Interviewer: The target is a peptidyl-prolyl cis-trans isomerase, with this sequence: MTKSAKVFFDLAINQKPAGRLTFKLFNETVPKTAENFRALCTGEKGKSALSGMPLTYKGSKFHRIIPGFMAQGGDFTRGDGRGGESIYGAKFADENFKIAHKGPVLSMANAGPNTNGSQFFICFQDTPWLDGKHTVFGKIEQGEELLKKLESIGTPSGAPTATVEIVDCGEIHE

The starting design is a 70-residue minibinder: MTEEEKEELREKIEDVLQKKQEAKVEKVVYEIFENNPELRTEDGREEVEELADLIMFLFMRALEKELSKL

Folding the sequences together gives this model.
């Protein structure tokens, strides 16, 4: 295994293939947080003992997209932002806040301190007011045009105007 | 002022106002839970936190728009 994992999402918009996002994960700085995301991309942990749900982002949706801000997803248990689970159990602690919300980064969604599960967001731009509150653990490597398409599907309230589904995901080995 | 000096001023003003607004939002979140204990659930905390982050986004967007007029 390399120092930094690479993972992908293949997205569909309204059930039509829309392309691939690829991410570089920051395993050296946030190994626990990065490993959670990687394993939820591969699905290698099987089913949750807590919910019986597959521990995977495959089949889950981006449920909240706000143009100029971020796209949020990763709730594979409820699909609406009220669920999700980590590979370590229901929740895990904030690992650190060493990486700033600068650029199109991956960061953990939460319900306050030490409530990381599986929900994440991808920033469309810098969001420095989130520094110290959300753990940044990766960044977009490829798929900038697709990310702009996701932004265009969002609304000010966050309800997407189209269904965005992760139809496949996994680790990229190079 | 040069355009470079104006940009430095915008950044300093933005930083100060961001920090002050963060403190106000944090205080409001505290008061919400103080006055509405039924919201002290996992779902309630998530909704309030998401609202707090959204309020900060809207504030910063409006602030950046106004600062661009300098």
């Amino acid at each position: 295994m390399t120092k930094s994992a690479k993972v992908f999402f293949d997205l569909a918009i309204n059930q039509k293939p829309a392309g691939r996002l690829t991410f570089k994960l920051f395993n050296e700085t946030v190994p626990k947080t990065a490993e959670n995301f990687r394993a939820l991309c591969t699905g290698e942990k099987g089913k949750s003992a807590l919910s019986g749900m597959p521990l995977t982002y495959k089949g889950s949706k981006f449920h909240r997209i706000i143009p100029g801000f971020m796209a949020q997803g990763g709730d594979f248990t409820r699909g609406d932002g009220r669920g999700g689970e980590s590979i370590y159990g229901a929740k895990f602690a904030d690992e650190n806040f060493k990486i700033a919300h600068k650029g199109p980064v991956l960061s953990m969604a939460n319900a306050g301190p030490n409530t990381n599960g599986s929900q994440f967001f991808i920033c469309f731009q810098d969001t420095p007011w989130l520094d110290g509150k959300h753990t940044v653990f990766g960044k977009i490597e490829q798929g900038e045009e697709l990310l702009k398409k996701l932004e265009s599907i969002g609304t000010p309230s966050g309800a997407p105007t189209a269904t965005v589904e992760i139809v496949d995901c996994g680790e990229i080995h190079e | 002022m040069t355009e470079e000096e104006k940009e430095e001023l915008r950044e300093k003003i933005e930083d100060v106002l961001q920090k002050k607004q963060e403190a106000k939002v944090e205080k409001v979140v505290y008061e919400i839970f103080e006055n509405n204990p039924e919201l002290r659930t996992e779902d309630g905390r998530e909704e309030v936190e998401e609202l707090a982050d959204l309020i900060m986004f809207l504030f910063m967007r409006a602030l950046e728009k106004e600062l661009s007029k300098l």

Where do the two meet?

Designer: All the structures and outcomes here are computed predictions, not measurements. The binder's second helix supplies most of the interface. At one end, its acidic side chains pair with the target's Arg82 and Lys91. Midway, binder Glu49 and Asp53 pair with target Lys133. Further along, binder Met56, Phe57 and Met60 gather around target Trp129, joined by Gln18 and Glu22 from the first helix.

Interviewer: Each trial is compared with the parent, the best design so far. What does Glu22Ile do?

Designer: It is predicted to bind worse. The parent's Glu22 rests against target Trp129, and although isoleucine might seem a natural neighbor for an aromatic ring, the variant cannot be placed reliably on the target. Hydrophobicity alone appears insufficient here.

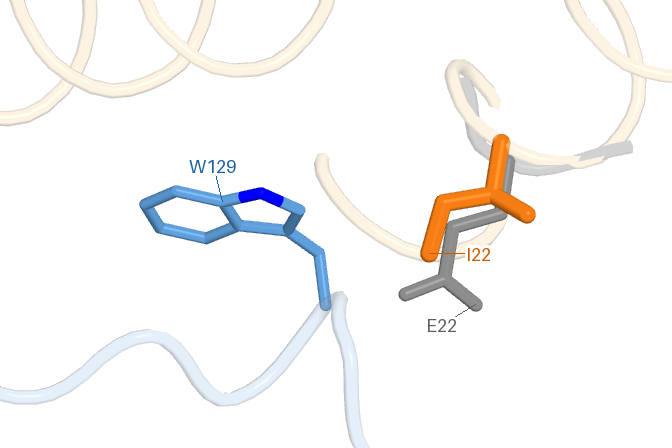
Glu22Ile is overlaid on the parent's pose, with the old side chain gray, the new one orange and target Trp129 blue. Only one of the repeated predictions is pictured each time, with dashes for its possible hydrogen bonds; only those that persist from model to model count as bonds in the text.

Interviewer: What about Glu22Tyr with Met60Leu?

Designer: That pair is computed to be strongly unfavorable. Both original residues touch target Trp129, and the variant has no dependable pose. A bulky ring and a branched chain may fit around the tryptophan less easily than two flexible chains, but their effects cannot be separated.

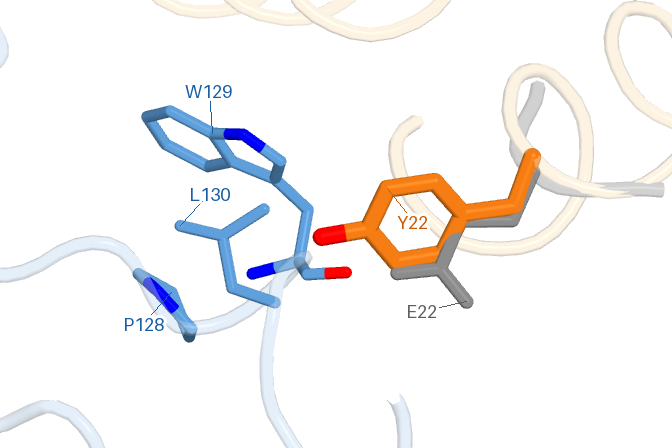
Glu22Tyr is laid onto the parent's pose beside target Pro128, Trp129 and Leu130.

Interviewer: And Asp43Arg with Met56Trp?

Designer: The predicted effect is strongly negative. In the parent, Asp43 forms a salt bridge with target Arg82, and Met56 lies against target Trp129. The new contacts are uncertain, but arginine could repel Arg82, and a second tryptophan could crowd Trp129.

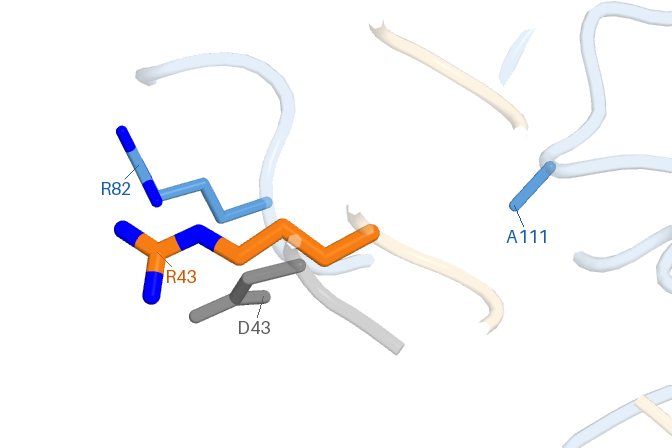
Asp43Arg is superimposed on the parent's pose near target Arg82 and Ala111.

Interviewer: How does Asp53Tyr fare?

Designer: It is predicted to bind far worse. Binder Asp53 touches the target's Leu130, forms a salt bridge with its Lys133 and hydrogen-bonds to its His134. The variant has no trustworthy placement, plausibly because tyrosine removes the charge and needs much more room.

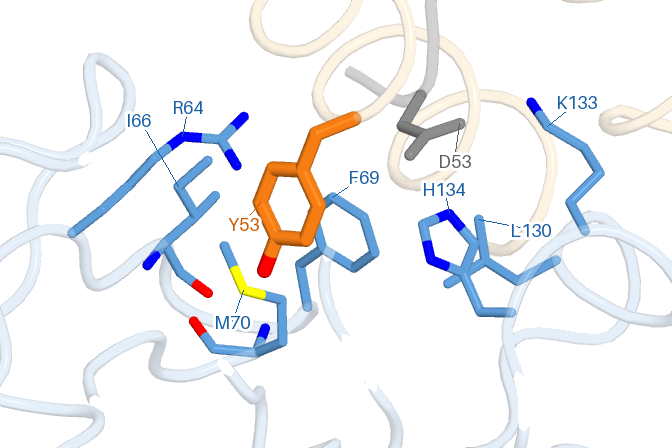
Asp53Tyr is overlaid on the parent's pose among target residues including Phe69, Leu130, Lys133 and His134.

Interviewer: What happens with Arg45Trp and Glu47Asp?

Designer: Together they are computed to be unfavorable. Binder Arg45 only grazes target Ala111, while binder Glu47 pairs with target Arg82. Aspartate keeps the charge but may lack the reach, and tryptophan adds bulk at the rim. With the variant's pose uncertain, either could be responsible.

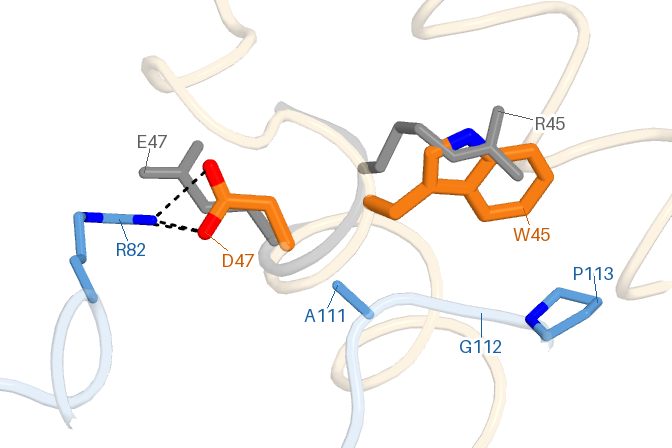
Arg45Trp and Glu47Asp are shown with target Arg82, Ala111, Gly112 and Pro113.

Interviewer: What does Asp53Phe give?

Designer: A large negative effect is predicted, with no reliable pose. Phenylalanine's side chain can reproduce neither the aspartate's salt bridge to target Lys133 nor its hydrogen bond to His134, which probably accounts for the loss.

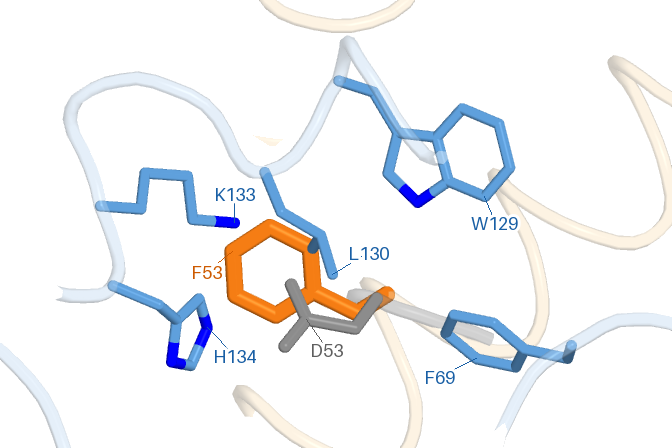
Asp53Phe is laid onto the parent's pose near target Phe69, Trp129, Leu130, Lys133 and His134.

Interviewer: And Asp53Leu?

Designer: This too is predicted to bind much worse, and its placement is unresolved. Leucine is closer to aspartate in size and could in principle suit target Leu130. That suggests the missing polar contacts, beyond any crowding, underlie all three results at this position.

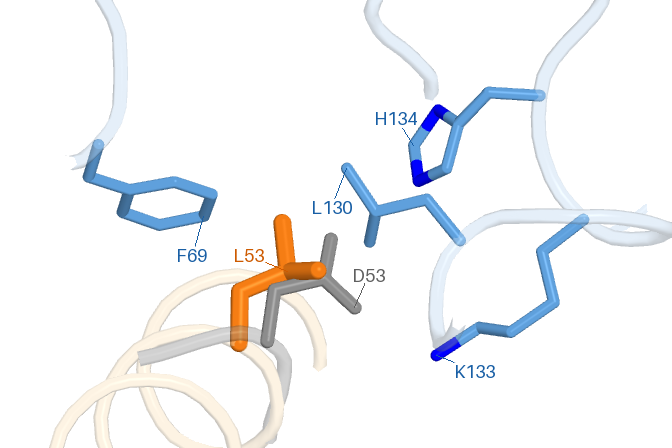
Asp53Leu is superimposed on the parent's pose beside target Phe69, Leu130, Lys133 and His134.

Interviewer: How about Glu42Val with Asp43Phe?

Designer: The combination is computed to be highly unfavorable, so the starting design remains the parent. It removes the acids that pair with target Lys91 and Arg82, respectively, and no clear pose emerges. Nonpolar side chains seem poorly matched to this positively charged patch.

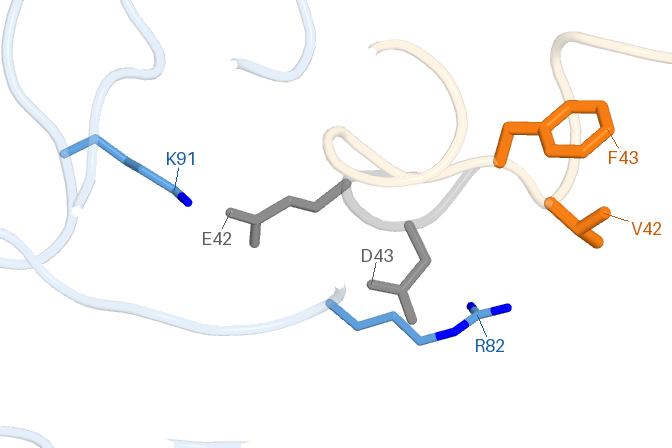
Glu42Val and Asp43Phe are overlaid on the parent's pose with target Arg82 and Lys91.

Interviewer: What about Glu22Lys with Glu49Asn?

Designer: This variant is predicted to bind better and becomes the parent. Like the glutamate, binder Lys22 lies against target Trp129, but it also touches Lys133 and hydrogen-bonds to the backbone of Trp129 and Asp131. Its amino group is a suitable donor for backbone carbonyls. Binder Asn49 gives up the salt bridge to Lys133 and only brushes target Ala111 and Gly112. The new bonds may outweigh that loss, though neither replacement is tested alone.

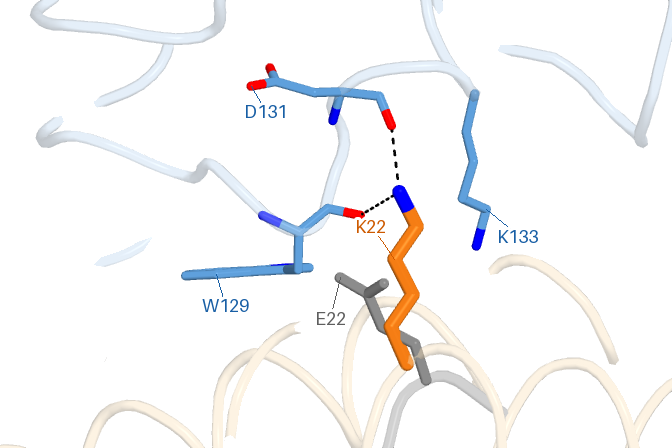
Glu22Lys is shown beside target Trp129, Asp131 and Lys133.

Interviewer: On that parent, what does Phe57Leu do?

Designer: Its predicted effect is sharply negative. Binder Phe57 spans the target's Ile66, Gly68, Phe69 and Trp129, a largely nonpolar surface suited to a broad ring. The leucine variant has no convincing pose, and I infer that the smaller side chain cannot cover that surface.

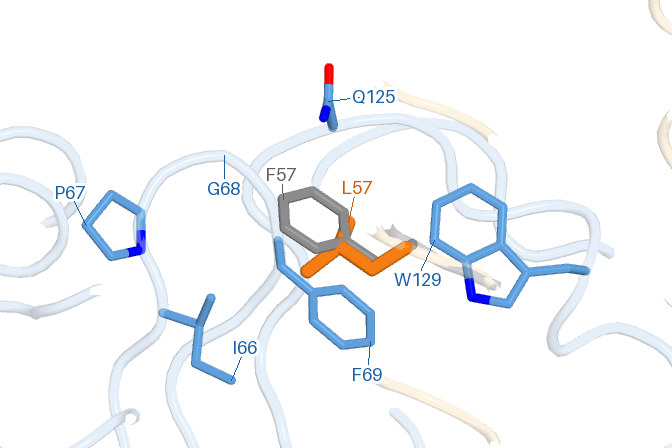
Phe57Leu is laid onto the parent's pose among target residues including Ile66, Gly68, Phe69 and Trp129.

Interviewer: And Lys22Arg?

Designer: It is computed to be very unfavorable. Arginine keeps the charge, yet the variant cannot be positioned with confidence. Its wide, flat tip may not fit where lysine's compact amino group meets the backbone of target Trp129 and Asp131. Shape appears to matter as well as charge.

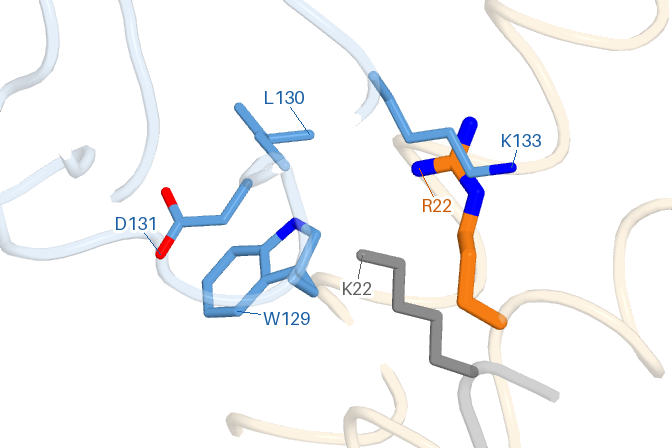
Lys22Arg is shown with target Trp129, Leu130, Asp131 and Lys133.

Interviewer: What comes of Glu14Ser with Glu64Lys?

Designer: The predicted effect is positive, and both are carried forward. Neither glutamate has a consistent target contact, nor does the new Ser14, while binder Lys64 just grazes target Gln125. Elsewhere, binder Gln18 gains contact with target Pro128. These contacts do not clearly explain the result, although reducing the binder's negative charge might contribute.

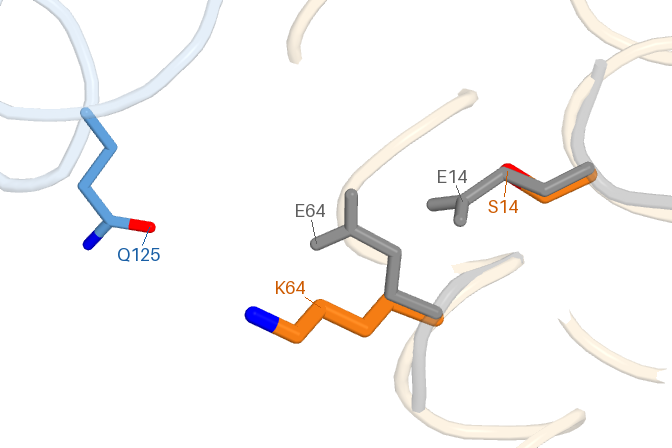
Glu64Lys and Glu14Ser are shown with target Gln125.

Interviewer: How does Glu42Phe fare?

Designer: Predicted binding is far worse. Binder Glu42 forms a salt bridge with target Lys91, which phenylalanine cannot supply, and the variant's pose is uncertain. The earlier valine came with a second replacement, so this trial is more direct evidence that the acid matters.

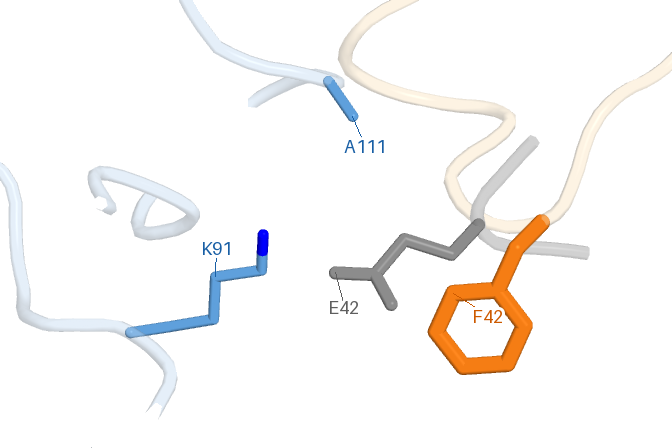
Glu42Phe is overlaid on the parent's pose near target Lys91 and Ala111.

Interviewer: What about Glu46Arg?

Designer: It is computed to be favorable and joins the parent. Binder Arg46 keeps the glutamate's contact with target Ala111 and adds a hydrogen bond to the backbone of Gly81, a job suited to a long donor side chain. Binder Glu50 also gains a salt bridge with target Arg64 and a hydrogen bond to Gln72. In exchange, binder Gln18 leaves target Pro128, and binder Glu47 loses its salt bridge to Arg82. The benefit may come from this whole rearrangement.

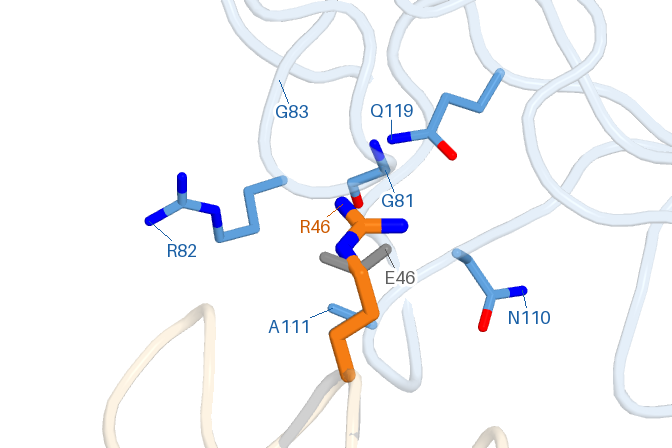
Glu46Arg is shown among target residues including Gly81, Arg82, Ala111 and Gln119.

Interviewer: And Asp43Trp with Asp53Tyr?

Designer: That variant is predicted to bind much worse. Binder Trp43 rests on target Arg82, as Asp43 does in this parent. Binder Tyr53 touches target Leu130, Lys133 and His134, but the salt bridge to Lys133, the hydrogen bond to His134 and a backbone hydrogen bond with Trp129 all disappear. A new salt bridge from binder Glu26 to Lys133 does not rescue the pair. As the single replacements at position 53 suggest, packing seems a poor substitute for those polar bonds.

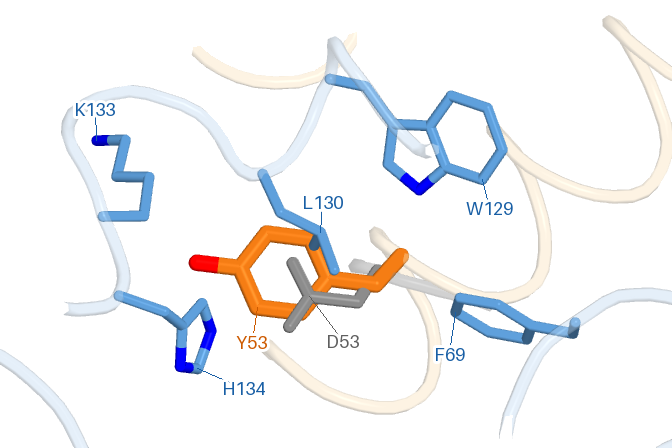
Asp53Tyr is shown with target Phe69, Trp129, Leu130, Lys133 and His134.

Interviewer: What happens with Arg46Leu and Met60Phe?

Designer: They are computed to be strongly unfavorable, and no dependable pose results. Leucine cannot make the arginine's hydrogen bond to target Gly81, and a rigid phenylalanine may fit against target Trp129 less well than methionine. Either or both could cause the loss.

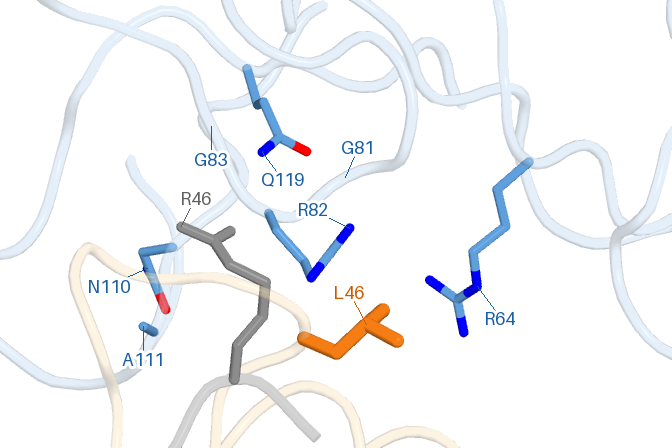
Arg46Leu is laid onto the parent's pose among target residues including Arg64, Gly81, Arg82 and Ala111.

Interviewer: Which design is best overall?

Designer: The one carrying Glu14Ser, Glu22Lys, Glu46Arg, Glu49Asn and Glu64Lys. It is predicted to bind far better than the start, with a confidently modelled interface. Its sequence is: MTEEEKEELREKISDVLQKKQKAKVEKVVYEIFENNPELRTEDGRREVNELADLIMFLFMRALKKELSKL

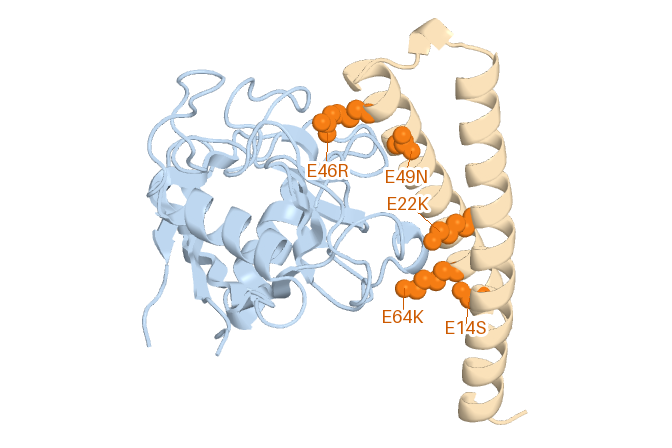
The whole final complex shows the target in pale blue and the binder in pale orange, with side chains that differ from the start as orange spheres.

Interviewer: What does this target want from a binder?

Designer: The predictions favor aspartate at binder position 53, facing target Lys133 and His134, and glutamate at 42, facing Lys91. They favor phenylalanine at 57 across the target's Ile66, Phe69 and Trp129. Flexible methionines at 56 and 60 complete the packing around that tryptophan, and aspartate at 43 lies against Arg82, though those three are changed only in pairs.

They also favor donors that reach the target's backbone: lysine at 22, for Trp129 and Asp131, and arginine at 46, for Gly81, alongside a glutamate at 50 that engages target Arg64 and Gln72. They argue against trading the acids at 42 and 53 for hydrophobic or aromatic side chains, shrinking the ring at 57 to leucine, or treating arginine as interchangeable with lysine at 22.